The starting design was an 88-residue minibinder that lay against its target, a helix-turn-helix domain protein from Pseudomonadota, mainly through its first two helices and the loop between them.

Target sequence: MPEELLSTQAAAELVDEAIPEAGGSAYWSRVLTNNRREERNPPHRIPFERIGTGAFYRREDVAAFIEFEKSRRLGVLKLSGRAAEAIRAFGIGEKGGSASGRKLNVSAVTLQLDQTTGARFVQLVTSDPLMVYRLELGEAKALAKELADVVHAGERGAR

Starting binder sequence: SPEEEMQAIADWVEGQIKLLRLLVMDGSFEDRELLSKLEQFDHLAEQVYDYMKRQGLPEFRPFIPQFERFLRQIRELIAEVRREIAAQ

At one end, the binder's Met6, Ile9, Tyr51 and Phe60 gathered around target Phe90. In the middle, binder Trp12 and Gln16 hydrogen-bonded to the target backbone between Gly75 and Lys78. At the other end, the tip of helix 1 and the following loop met target Tyr27, Arg72 and Arg73.

All structures and outcomes here were computed, and none has been confirmed by experiment. Each variant was built on and compared with the working design, meaning the best one up to that point.

## Design 1: L23W

With L23W, near the end of helix 1, predicted affinity fell. Binder Leu23 had rested against target Arg72, but the tryptophan variant could not be placed reliably, so there were no new contacts to interpret. The large indole may have been a poor fit for this spot. The starting sequence remained the working design.

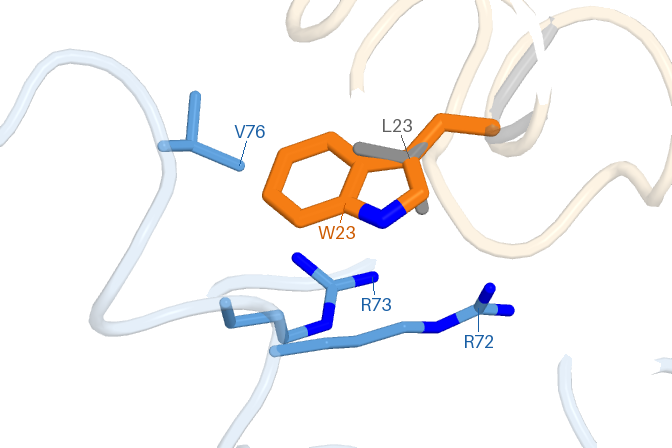
L23W laid onto the earlier pose near target Arg72, Arg73 and Val76, with the old side chain gray, the new one orange and target residues blue. Dashes in these pictures mark polar contacts in a single prediction; the text follows the consensus of the predictions, so the two can differ.

## Design 2: Q55Y

Q55Y in helix 2 left the ranking about the same and was not kept. Binder Gln55 had no consistent partner, and the tyrosine only grazed target Met131, while binder Leu19 lost its contact with target Gly75. The ring probably buried too little surface to matter.

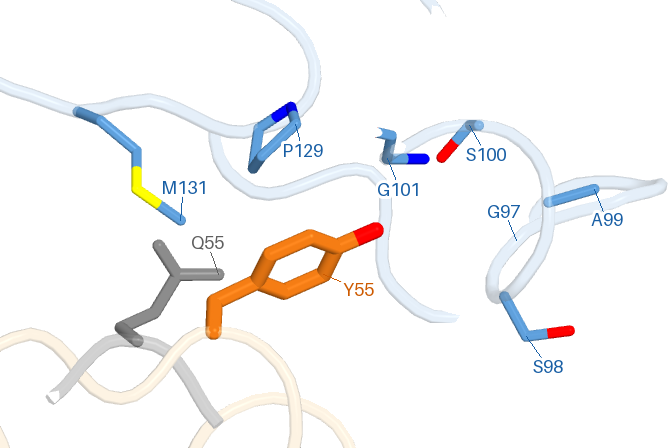
Q55Y with target Pro129, Met131 and the stretch from Gly97 to Gly101.

## Design 3: L22S

The helix 1 substitution L22S was expected to enhance affinity greatly. Binder Leu22 had made no lasting contact, whereas serine formed a hydrogen bond with target Arg72, and binder Leu19 now packed against that arginine too. A small hydroxyl side chain plausibly suited the charged guanidinium group better than a hydrocarbon did, and may have let the helix settle closer. This became the working design.

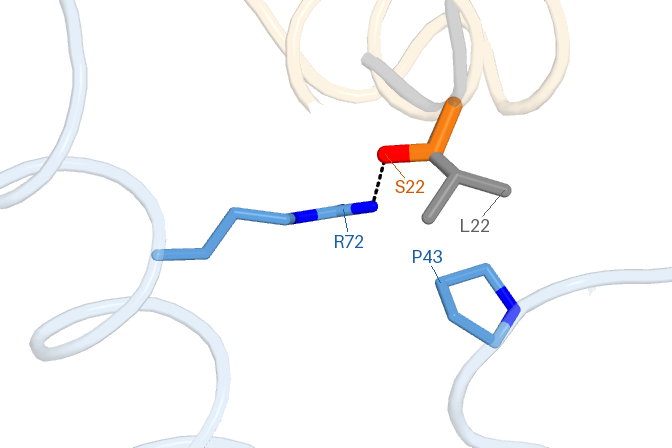
L22S beside target Pro43 and Arg72, with the old binder laid onto the new pose.

## Design 4: P2V, E5F and L57M

Together, P2V, E5F and L57M were predicted to be harmless but no improvement. In binder helix 1, Val2 leaned on target Phe90, which proline had only brushed. Phe5 kept the glutamate's contacts with target Ala86 and Phe90 and added Ala89 and Leu130. In the binder's second loop, Met57 touched target Val132 just as leucine had. The extra nonpolar contact brought no net benefit, although opposing effects could have cancelled, and the set was dropped.

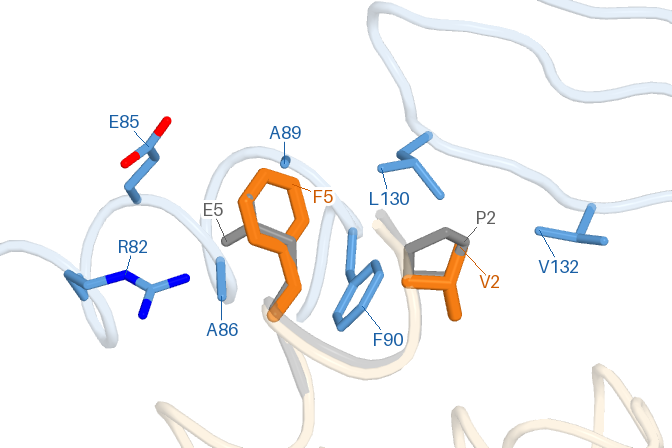
E5F and P2V near target Ala86, Ala89, Phe90 and Leu130.

## Design 5: E5A, A8R and D26M

Combining E5A, A8R and D26M in helix 1 gave a design that ranked far worse and was discarded. Beforehand, binder Glu5 lay against target Ala86 and Phe90, and Ala8 against target Arg82. Binder Asp26 formed a salt bridge with target Arg72, though close to the like charge of Glu69. The variant had no trustworthy pose. Placing an arginine beside target Arg82 could have caused repulsion, but the loss cannot be assigned to any one substitution.

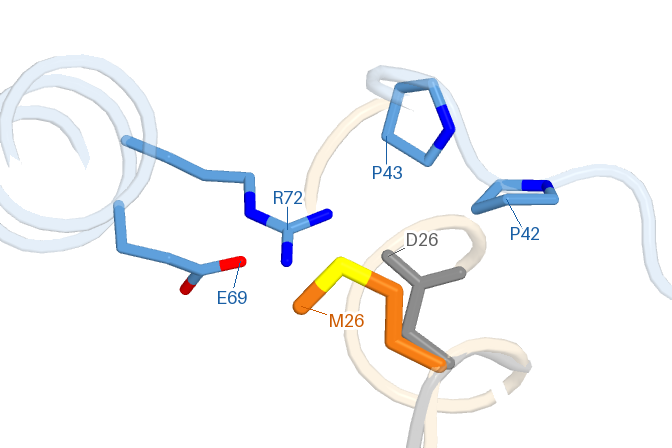
D26M laid onto the earlier pose, with target Pro42, Pro43, Glu69 and Arg72.

## Design 6: F29M

Predicted affinity held steady with F29M, in the binder's first loop. Both residues packed against target Arg73 and hydrogen-bonded through their backbone to target Tyr27. A backbone bond needs no particular side chain, and methionine apparently replaced the ring's packing adequately. The working design was left as it was.

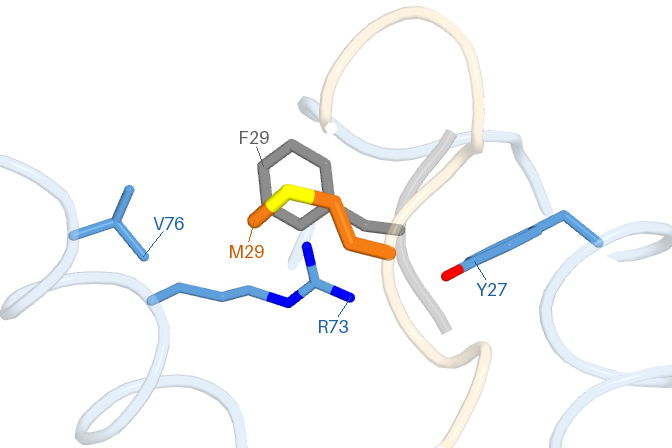
F29M alongside target Tyr27, Arg73 and Val76.

## Design 7: L23F

L23F ranked better and was carried forward. Where binder Leu23 had reached only target Arg72, phenylalanine spanned Arg72, Arg73 and Val76. Nearby, binder Asp26 gained contact with target Pro43, Ser28 a hydrogen bond to target Glu69, and Glu30 a backbone hydrogen bond to target Tyr27. A flat ring can lie well along arginine side chains. Given the tryptophan result, this site seemed to welcome a single ring but not a fused pair.

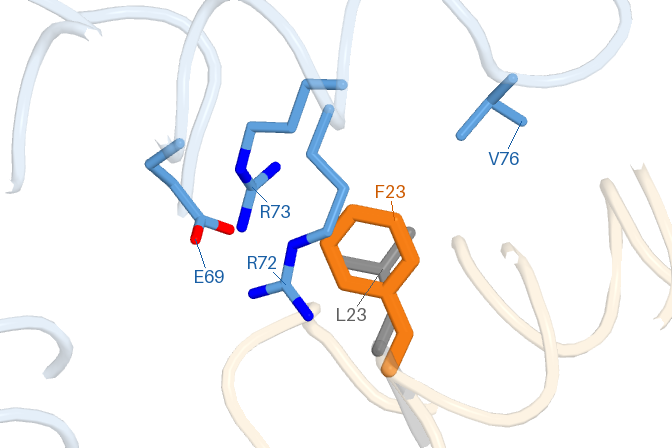
L23F among target Glu69, Arg72, Arg73 and Val76.

## Design 8: L20S

L20S in helix 1 was predicted to be harmful, so the leucine stayed. Binder Leu20 had touched target Val76 only lightly, and serine made no regular contact. A salt bridge appeared between binder Glu5 and target Arg82 without making up the difference. So faint a lost contact hardly explains the result, and the leucine may also have supported the binder's own helix.

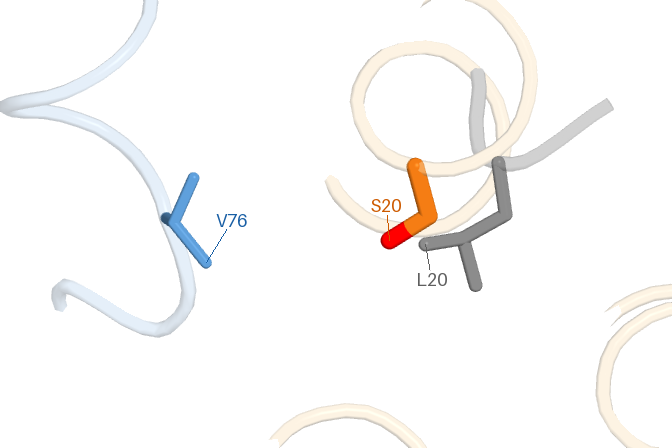
L20S next to target Val76.

## Design 9: Q55A

Trimming the side chain with Q55A made no appreciable difference to predicted affinity. Binder Gln55 had lacked a steady partner, and alanine merely brushed target Val132. As with tyrosine, there seemed to be little to gain or lose at this end of helix 2, and glutamine was retained.

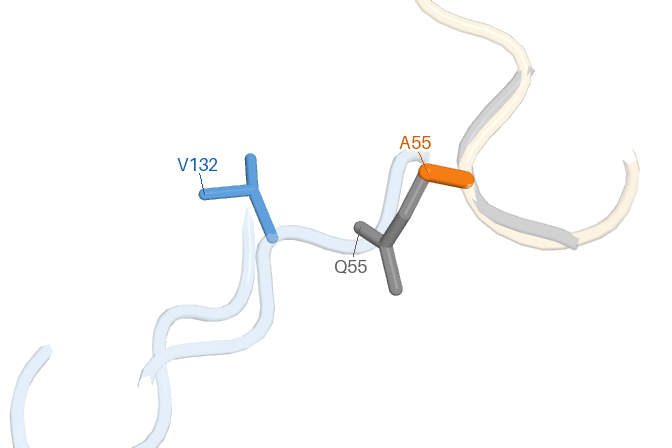
Q55A near target Val132, with the old binder laid onto the new pose.

## Design 10: Q16F, S22T and G27M

When Q16F, S22T and G27M were made together, predicted affinity fell sharply. Binder Gln16 had hydrogen-bonded to the backbone of target Gly75 and Leu77, which a phenyl ring cannot do. The binder adopted a different pose, with Phe16 against target Ile87 and Phe90. Binder Thr22 lacked the serine's bond to target Arg72, and Met27 lost the glycine's light touch on target Tyr27 and Val31. Losing polar anchors likely disturbed the alignment, though the individual effects could not be separated. None of the three was kept.

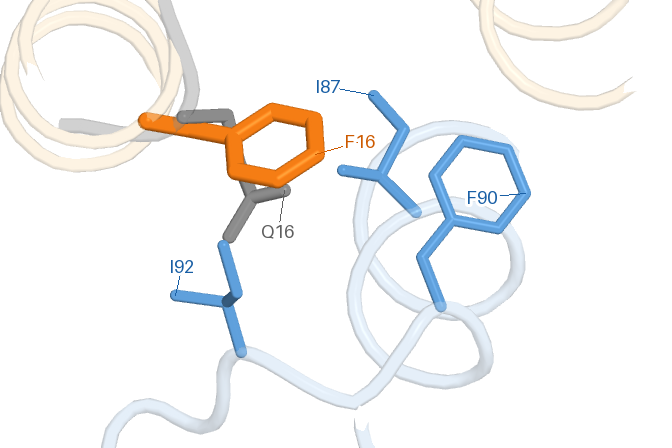
Q16F with target Ile87, Phe90 and Ile92, the old binder laid onto the new pose.

## Design 11: D26S, F29M and F41L

The combination of D26S, F29M and F41L was predicted to be helpful and became the working design. Binder Asp26 had packed against target Pro42 and Pro43 and formed a salt bridge with Arg72, while serine simply hydrogen-bonded to that arginine. Binder Met29 kept the backbone bond to target Tyr27 but not the contact with Arg73. In helix 2, Leu41 covered target Leu77 as phenylalanine had.

Binder Gly27 also gained a backbone bond to target Tyr27, and Ser28 reached target Trp28, suggesting a better-seated loop. F29M alone had been neutral in an earlier background, but the credit here belongs to the group.

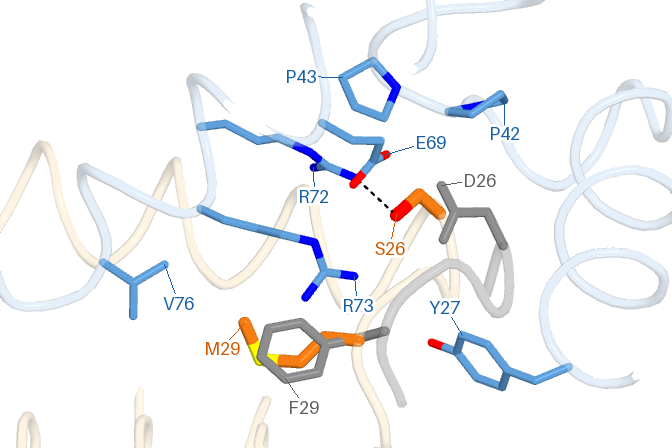
D26S and F29M near target Tyr27, Pro42, Pro43, Arg72 and Arg73.

## Design 12: A8L

A8L in helix 1 ranked level with the working design and was not adopted. Leucine lay against target Arg82 just as alanine had, and binder Pro2 gained contact with target Phe90. There was evidently room for a larger uncharged side chain, but no clear reward for it.

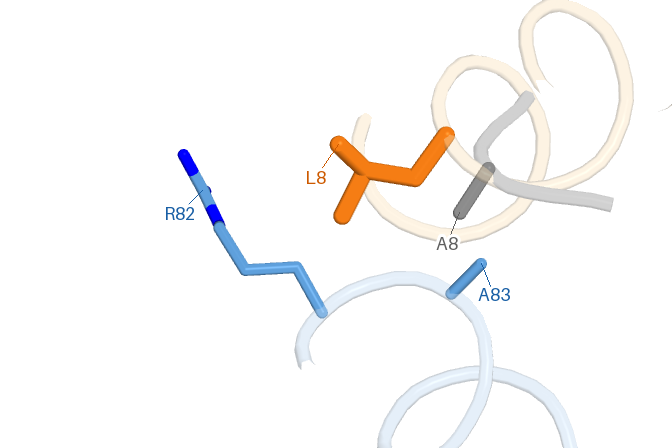
A8L beside target Arg82 and Ala83.

## Design 13: Q55I

No real change in affinity was expected from Q55I, and it too was set aside. Binder Gln55 by now rested against target Met131, and isoleucine did the same. With aromatic, small and branched replacements all neutral, this position appeared largely indifferent to its side chain.

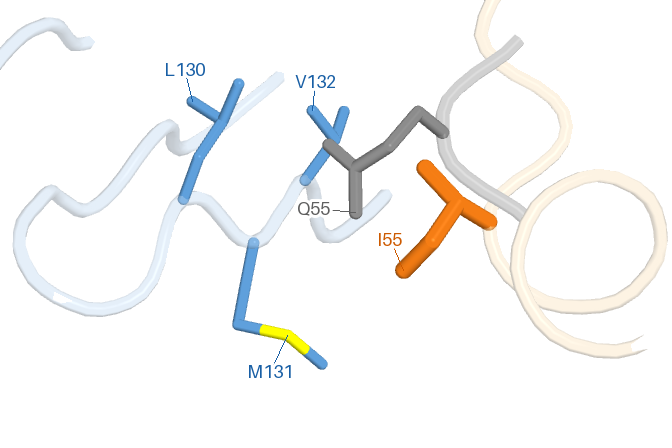
Q55I with target Leu130, Met131 and Val132.

## Design 14: E5G

Predicted affinity rose with E5G, near the start of helix 1, and the substitution was kept. Binder Glu5 had packed against target Ala86 and Phe90, which glycine scarcely reached. Binder Ile9 gained target Ala83, while Leu44 lost target Ile87. Removing the side chain may have let the helix shift favorably against this nonpolar patch. That is tentative, since the contacts showed no obvious net gain and glycine usually costs helix stability.

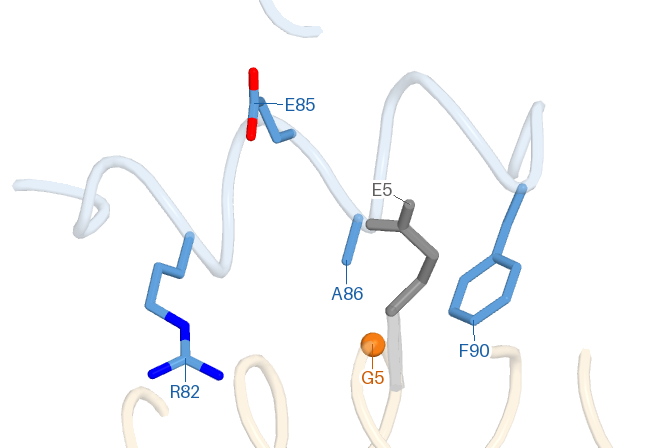
E5G facing target Arg82, Glu85, Ala86 and Phe90.

## Design 15: M6W

M6W in helix 1 was expected to reduce affinity. Tryptophan preserved the methionine's contact with target Phe90 and added Ile92. Elsewhere, however, binder Ile9 lost target Ala83, Phe60 lost target Phe90, and the distant Gly27 lost its backbone bond to target Tyr27. The bulky ring probably displaced its neighbors and nudged the whole binder. Methionine stayed.

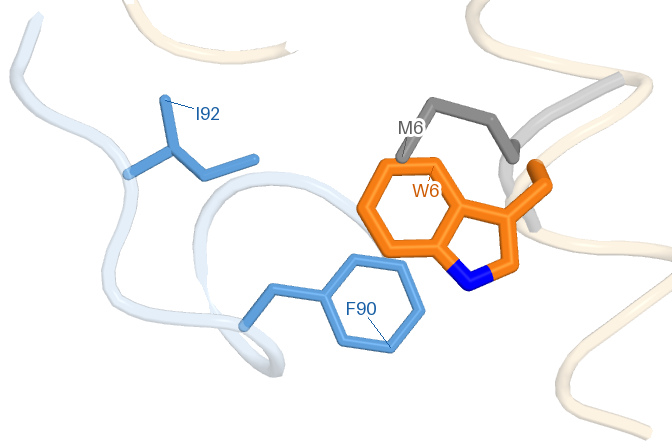
M6W next to target Phe90 and Ile92.

## Design 16: P2W, Q16L and E30I

The design carrying P2W, Q16L and E30I ranked far worse and was rejected. Binder Pro2 had only skimmed target Phe90, Gln16 had bonded to the backbone of target Gly75 and Leu77, and the Glu30 backbone to target Tyr27. No dependable pose emerged for the variant. Leucine cannot replace the amide's hydrogen bonds, which makes Q16L a reasonable suspect, but it was never tested alone.

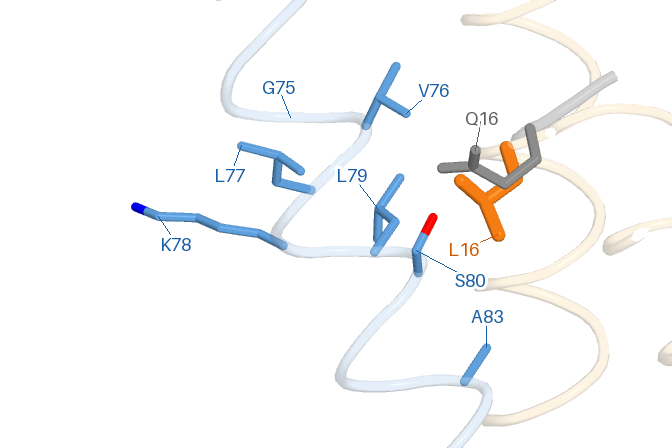
Q16L with target Gly75 through Ser80 and Ala83.

## The overall best design

The best was design 14, which carried E5G, L22S, L23F, D26S, F29M and F41L and ranked far better than the start, with a confidently predicted interface.

Final binder sequence: SPEEGMQAIADWVEGQIKLLRSFVMSGSMEDRELLSKLEQLDHLAEQVYDYMKRQGLPEFRPFIPQFERFLRQIRELIAEVRREIAAQ

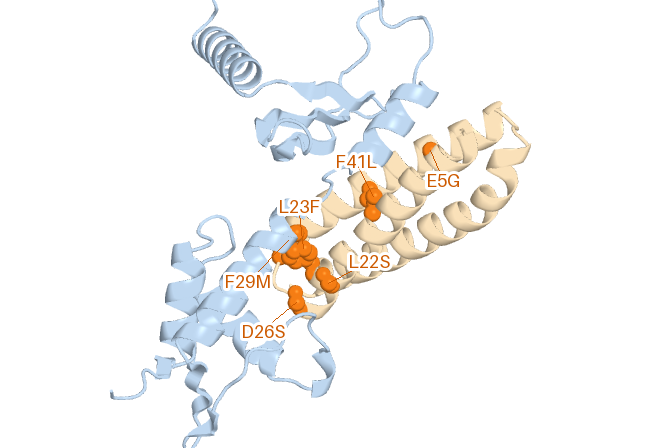
The whole final complex, with the target pale blue, the binder pale orange and side chains that differ from the start as orange spheres.

Around target Arg72, the predictions favored small polar side chains beside a medium-sized aromatic ring. Binder Ser22 and Phe23 had the clearest support, each from a single substitution, while Ser26 arrived in a group. The adjoining binder loop held target Tyr27 through its backbone, with Ser28 bonding to target Glu69 and Arg72.

In the middle, the favored design kept binder Trp12 and Gln16 hydrogen-bonded to the target backbone, with Leu19, Leu20 and Leu41 covering target Val76 and Leu77. Around target Phe90 and Ile92, it used nonpolar packing from binder Met6, Ile9, Val48, Tyr51 and Phe60, with glycine preferred to glutamate at position 5. Many of these residues were never varied, so their roles rest on modelled contacts alone.

The predictions argued against tryptophan at binder positions 6 and 23 and serine at 20. Less directly, since these came only in groups, they also disfavored a hydrophobic replacement for Gln16 and a positive charge facing target Arg82. Extra hydrophobic surface at binder positions 8 and 55 was tolerated but brought no predicted gain.